A nanobody against the sulfur carrier subunit of molybdopterin synthase

The target is the sulfur carrier subunit of molybdopterin synthase from a Chloroflexota bacterium, and the binder is a nanobody, with residues numbered sequentially along each chain.

Target sequence: MDAQTHTLTIRLFANLKEKAGTDCLTLEVPLTCTVNGLRTRLKHDYPAIAFQLNKVLYTVNGGQVFISDEVLPLNSEVSILPPFGGG

Starting nanobody sequence: QVQLVESGGGLVQAGGSLRLSCAASGSISSYYLMGWYRQAPGKQRELVAAILGNGETIYADSVKGRFTLSRDNAKNTVYLQMNSLKPEDTAVYYCNVWDGDNYWGQGTQVTVSS

Both the structures and the verdicts on binding described here are computed, read from models of the complex and not measured in the laboratory.

The first round carries two mutations, Leu33→Gln and Asn54→Asp. The double variant of the binder loses much of its predicted affinity, so the starting design stays in place. In that design, Leu33 in CDR1 lies against the target's Leu57, Leu81, Pro82 and Pro83, while Asn54 in CDR2 touches Ala14. The variant gives no placement reliable enough to read new contacts from. A polar glutamine probably sits poorly among those greasy residues, but the added charge at 54 could also contribute.

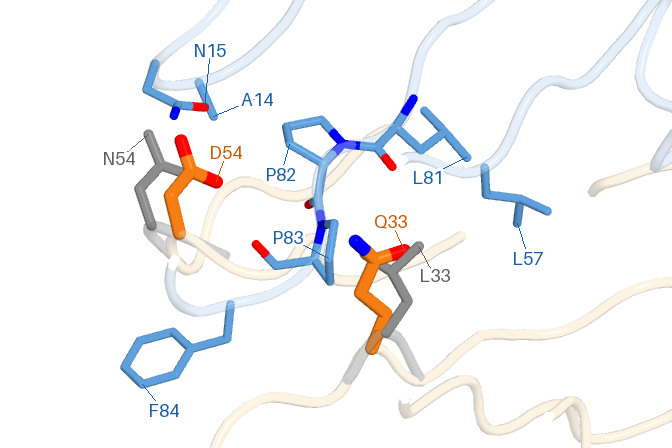
Leu33→Gln and Asn54→Asp laid onto the earlier design's pose, with the old side chains gray, the new ones orange and target residues including Leu57, Leu81 and Pro83 blue. Only one of the repeated predictions is pictured each time, with dashes for its possible hydrogen bonds; a bond that most other predictions lack is treated as absent in the text.

Change: Tyr32→Ile in CDR1 with Ile58→Leu in CDR2. Predicted effect on the binder's hold on the target: tighter, and the pair is carried forward. Tyr32 had paired backbone to backbone with the target's Phe84; Ile32 instead rests its side chain on that ring. Leu58 keeps its predecessor's contacts with Phe13 and Leu81. Nearby, Leu33 gains a backbone hydrogen bond with Pro83. A greasy side chain beside Phe84 is a plausible benefit, though the two mutations are not separated.

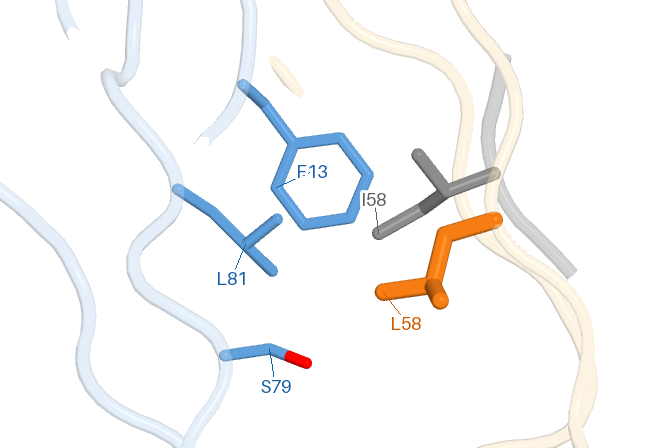
Ile58→Leu in CDR2, shown with the target's Phe13, Ser79 and Leu81.

The next round pairs Glu56→Val with Leu58→Tyr, both in CDR2. The entry for this pair lists its predicted effect on binding as strongly unfavorable, and the working design is kept. There, Glu56 forms a salt bridge with the target's Lys17, hydrogen-bonds to the backbone of Ala14 and touches Phe13; Leu58 covers Phe13 and Leu81. The model cannot place the variant with confidence. Valine has no charge to offer Lys17, which is a likely cost, but the bulkier, more polar Tyr58 may share the blame.

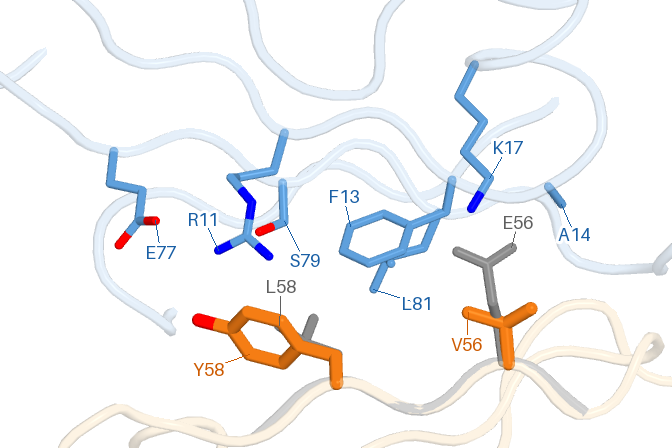
Glu56→Val and Leu58→Tyr laid onto the earlier design's pose, near the target's Phe13, Lys17 and Leu81.

Now a single mutation in CDR1, Tyr31→Gly. In silico, the variant's affinity improves over the working design, and Gly31 is carried forward. Tyr31 had only grazed Pro83, Phe84 and Gly85, so little is given up. Gly31 forms a backbone-to-backbone hydrogen bond with Gly85. Elsewhere, Tyr37 trades Gln64 for Val65, and Leu47 reaches Thr59 and bonds with Gly63, while Leu33 lets go of Leu57. Removing a bulky side chain may allow the closer backbone approach.

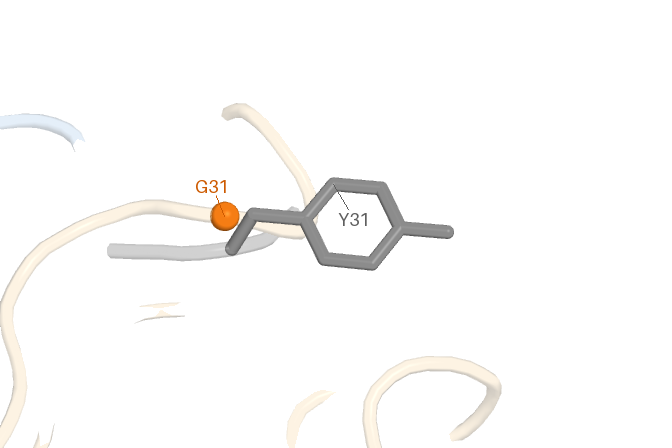
Tyr31→Gly in CDR1, where no target residue is close enough to be drawn.

Trp98→Phe changes one aromatic residue for another in CDR3. This variant of the binder loses predicted affinity, by a clear but not extreme margin, and Trp98 is retained. The tryptophan spans the target's Lys55, Val56, Leu57 and Pro83. Phe98 still covers the last three but no longer reaches Lys55. Leu33 and Leu58 pick up new contacts with Leu57 and Thr59, evidently without making up the difference. The smaller ring probably just covers less surface.

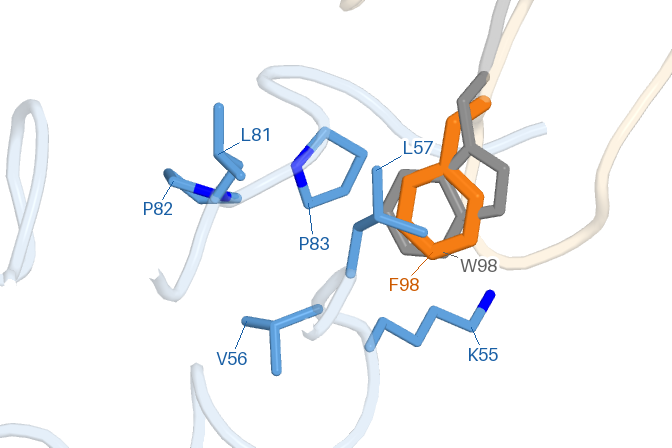
Trp98→Phe in CDR3, beside the target's Lys55, Val56, Leu57 and Pro83.

Change: Asp99→Gly, the neighboring CDR3 position. Predicted effect on the binder's hold on the target: much looser, so the working design is unchanged. Asp99 uses its backbone to hydrogen-bond with Lys55. Gly99 loses that bond and merely brushes Pro83. In CDR2, Asn54 also loses its hydrogen bonds with Gly85. Because Asp99 bonds through its backbone, the missing side chain does not directly explain the loss; the contacts show only that both loops hold less well.

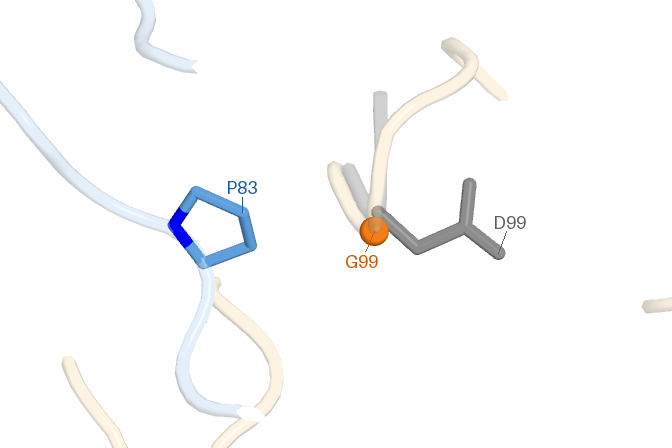
Asp99→Gly in CDR3, with the target's Pro83.

Gly53→Arg puts a long, charged side chain into CDR2. The entry for this mutation lists its predicted effect on binding as strongly unfavorable, and Gly53 stays. The glycine itself does little, just skimming the target's Gly85. With arginine there, the model finds no arrangement it can stand behind. The likeliest reason is size: a residue this close to the target leaves little room for a large side chain.

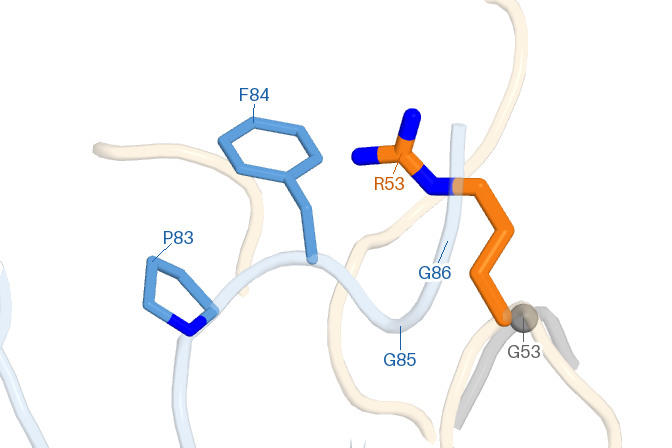
Gly53→Arg laid onto the earlier design's pose, close to the target's Phe84, Gly85 and Gly86.

Two mutations come together next, Ser29→Val in CDR1 and Asn54→Met in CDR2. In silico, the double variant's affinity declines sharply relative to the working design, which remains in use. Ser29 lies against Phe84. Asn54 bonds with Gly85 twice over, backbone to backbone and from its side chain to the glycine's backbone. No trustworthy pose emerges for the variant. Methionine cannot replace the side-chain hydrogen bond, a plausible loss, though Val29 cannot be cleared.

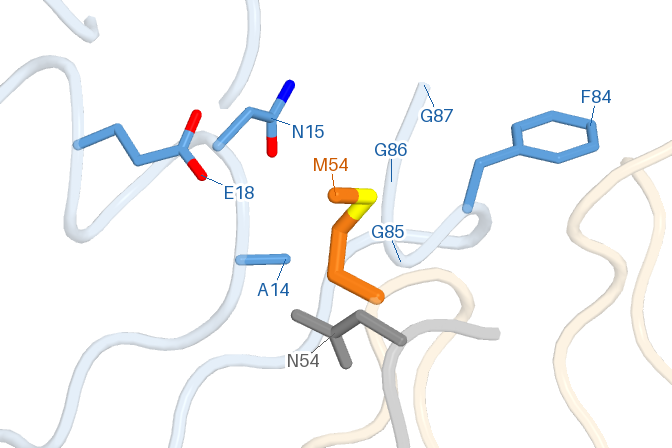
Asn54→Met laid onto the earlier design's pose, near the target's Ala14, Phe84 and Gly85.

Another pair follows: Ile32→Leu and Asp99→Asn. The variant of the binder loses predicted affinity, though not drastically, and is set aside. Ile32 touches both Pro83 and Phe84; Leu32 keeps only Phe84. Asn99 gives up the backbone bond to Lys55 and leans on Phe84 instead. Tyr37 returns to Gln64, and Leu47 loses its contacts with Thr59 and Gly63. Leucine is as greasy as isoleucine, so shape may matter at 32, but the pairing leaves this open.

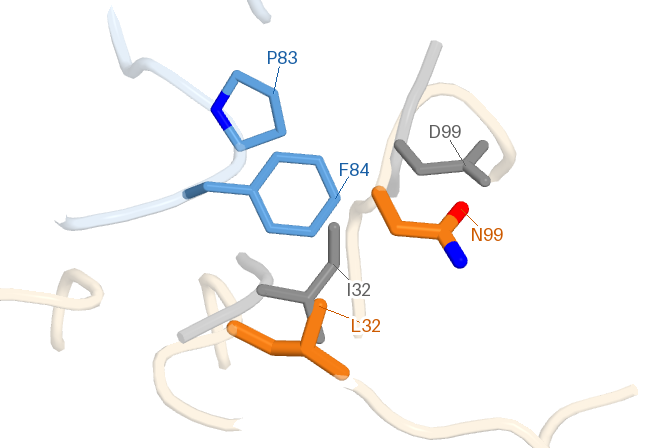
Ile32→Leu and Asp99→Asn, around the target's Pro83 and Phe84.

Change: Leu33→Phe, alone this time. Predicted effect on the binder's hold on the target: much looser, and Leu33 is kept. The leucine packs against Leu81 and Pro83 and shares a backbone-to-backbone hydrogen bond with Pro83. Phe33 yields no dependable pose. Phenylalanine is also greasy, so polarity is not the trouble here; its larger ring probably does not fit the space that leucine fills.

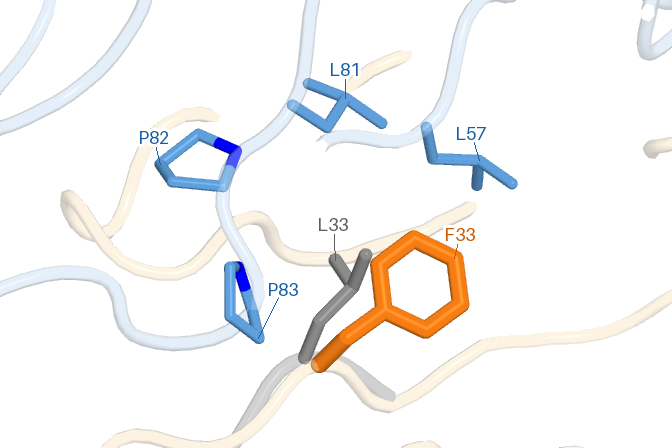
Leu33→Phe laid onto the earlier design's pose, among the target's Leu57, Leu81, Pro82 and Pro83.

The same position goes the other way in Leu33→Gly, combined with Asn54→Pro. The entry for this pair lists its predicted effect on binding as strongly unfavorable, and neither mutation is adopted. Glycine has no side chain to set against Leu81 and Pro83, and proline lacks the polar side chain with which Asn54 bonds to the backbone of Gly85. Either loss could matter. The model offers no settled placement from which to divide them.

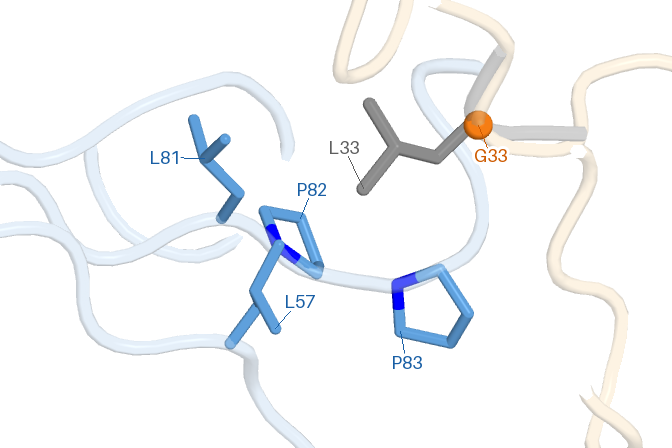
Leu33→Gly laid onto the earlier design's pose, with the target's Leu57, Leu81 and Pro83.

Leu58→Arg tests a positive charge in CDR2. In silico, this variant's affinity declines sharply relative to the working design, and Leu58 holds its place. In that design the leucine lies against the target's Phe13. The arginine variant has no pose worth interpreting. A charged side chain is probably costly beside a greasy surface, and Arg58 stands alone here, so the decline belongs to it.

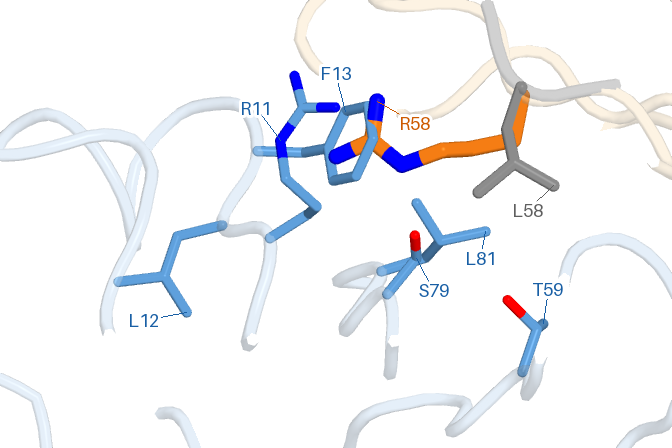
Leu58→Arg laid onto the earlier design's pose, near the target's Phe13, Thr59 and Leu81.

Next come Gly53→His in CDR2 and Gly100→Asp in CDR3. The double variant of the binder loses much of its predicted affinity, and both glycines remain. Each makes only glancing contact with the target, Gly53 with Gly85 and Gly100 with Lys55. The model is unsure where the variant sits. Added bulk at 53 is a reasonable suspect, but nothing here separates it from the new aspartate.

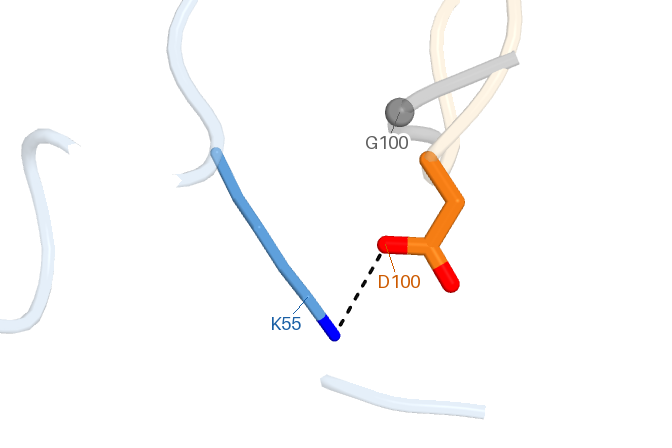
Gly100→Asp in CDR3, with the target's Lys55.

Change: Gly53→Ser, a much smaller addition. Predicted effect on the binder's hold on the target: looser, but without collapse, so Gly53 stays. Ser53 lightly touches Phe84. Around it, Ser29 and Ile32 come away from Phe84, and Leu33 loses its backbone bond with Pro83. Tyr37 regains Gln64, and Leu47 bonds with Gly62. Even a small side chain may disturb the close fit at this point.

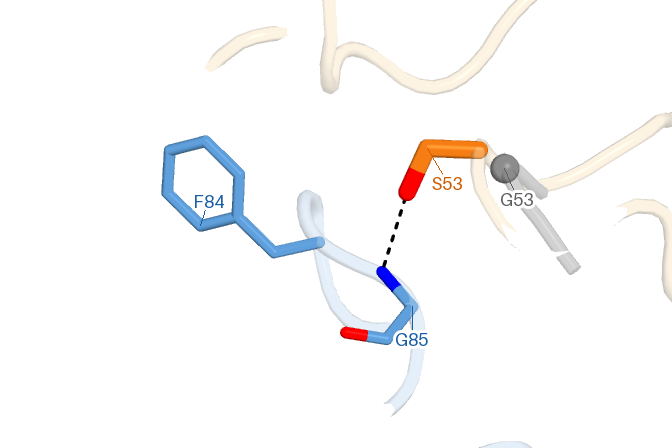
Gly53→Ser in CDR2, beside the target's Phe84 and Gly85.

Ile32→Arg places a charge in CDR1. The entry for this mutation lists its predicted effect on binding as strongly unfavorable, and Ile32 is retained. The isoleucine rests on Pro83 and Phe84; the arginine variant gives no firm picture of what replaces that contact. Trading a greasy side chain for a long, charged one is the probable cause, and no second mutation clouds the result.

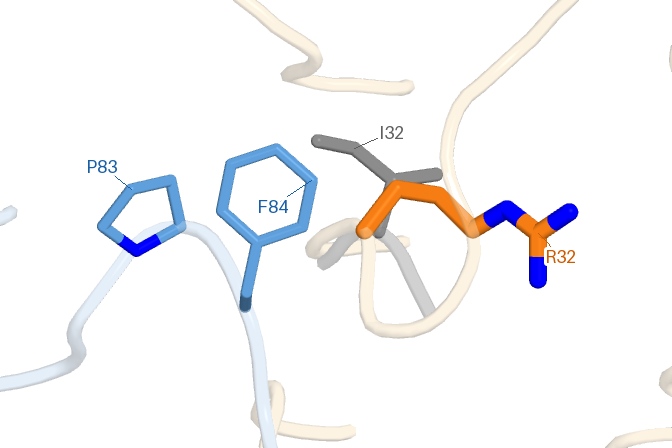
Ile32→Arg laid onto the earlier design's pose, against the target's Pro83 and Phe84.

Leu52→His changes a greasy CDR2 residue to a polar aromatic one. In silico, the variant's affinity declines relative to the working design, which is kept. Leu52 touches Phe13, Pro82 and Gly85. His52 loses Phe13 but reaches Ala14, Leu81 and Phe84, and its side chain hydrogen-bonds to the backbone of Pro82. By contacts alone this looks like a fair exchange, so they do not explain the decline; the cost of burying a polar ring is one possibility.

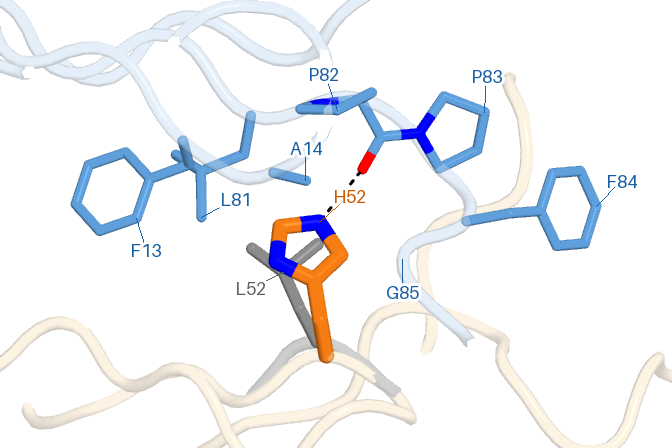
Leu52→His in CDR2, among the target's Phe13, Leu81, Pro82 and Phe84.

Ile32→Gln is then combined with Asp99→Glu. The double variant of the binder loses much of its predicted affinity and is not carried forward. Gln32 is polar where Ile32 had covered Pro83 and Phe84. Glu99 keeps the negative charge of Asp99 but is longer. With no reliable pose, the fate of the backbone bond to Lys55 is unknown. The polar residue facing Phe84 is a likely problem, not an isolated one.

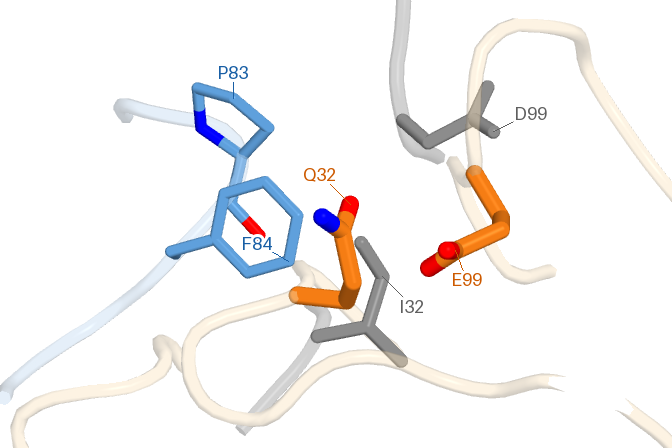
Ile32→Gln and Asp99→Glu laid onto the earlier design's pose, near the target's Pro83 and Phe84.

Ile32→Thr arrives with Asp99→Tyr. Change in the binder's predicted hold on the target: much looser, leaving the working design as it was. Threonine is smaller and more polar than isoleucine, so it probably covers Pro83 and Phe84 less well. Tyr99 is far bulkier than the aspartate whose backbone meets Lys55. The model commits to no pose, and the two effects cannot be told apart.

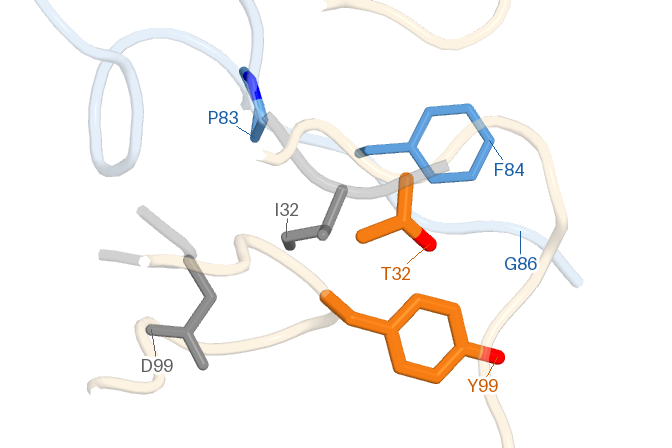
Ile32→Thr and Asp99→Tyr, with the target's Pro83, Phe84 and Gly86.

The best design overall is therefore the one that took shape with Tyr31→Gly, added to Tyr32→Ile and Ile58→Leu. It is predicted to bind far better than the starting nanobody, with moderate confidence in the modelled interface. Whether it binds in reality is unknown.

Final nanobody sequence: QVQLVESGGGLVQAGGSLRLSCAASGSISSGILMGWYRQAPGKQRELVAAILGNGETLYADSVKGRFTLSRDNAKNTVYLQMNSLKPEDTAVYYCNVWDGDNYWGQGTQVTVSS

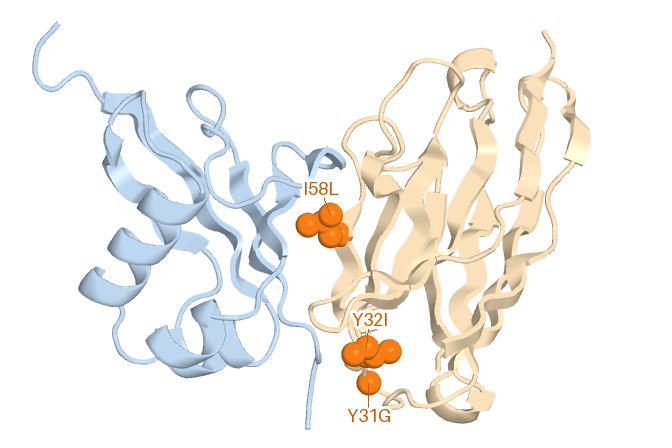
The whole final complex, with the target pale blue, the binder pale orange and the side chains that differ from the start as orange spheres.

What this target wants, as far as the predictions go, is a greasy, closely fitted surface with a few polar anchors. They favor leucine at binder position 33, against Leu81 and Pro83: phenylalanine alone fares badly, as do glutamine and glycine in company. At 32 they favor isoleucine on Pro83 and Phe84. Arginine is clearly disfavored there, while leucine, glutamine and threonine were tried only alongside changes at 99. Leucine is preferred at 58 over arginine, and at 52 over histidine. Tryptophan at 98 does better than phenylalanine, probably through its broader reach.

Glycine suits 31, where the backbone can meet Gly85, and 53, where even serine costs something and arginine costs much more. The polar anchors are Glu56, facing Lys17, and Asn54, bonding to Gly85. Keeping both is sensible, but every replacement at either came with another mutation, so their individual worth is unproven. Asp99 is also best kept, since glycine alone is strongly disfavored, though its backbone bond to Lys55 does not say why the side chain matters. Above all, the predictions advise against charge at 32 or 58 and bulk at 53.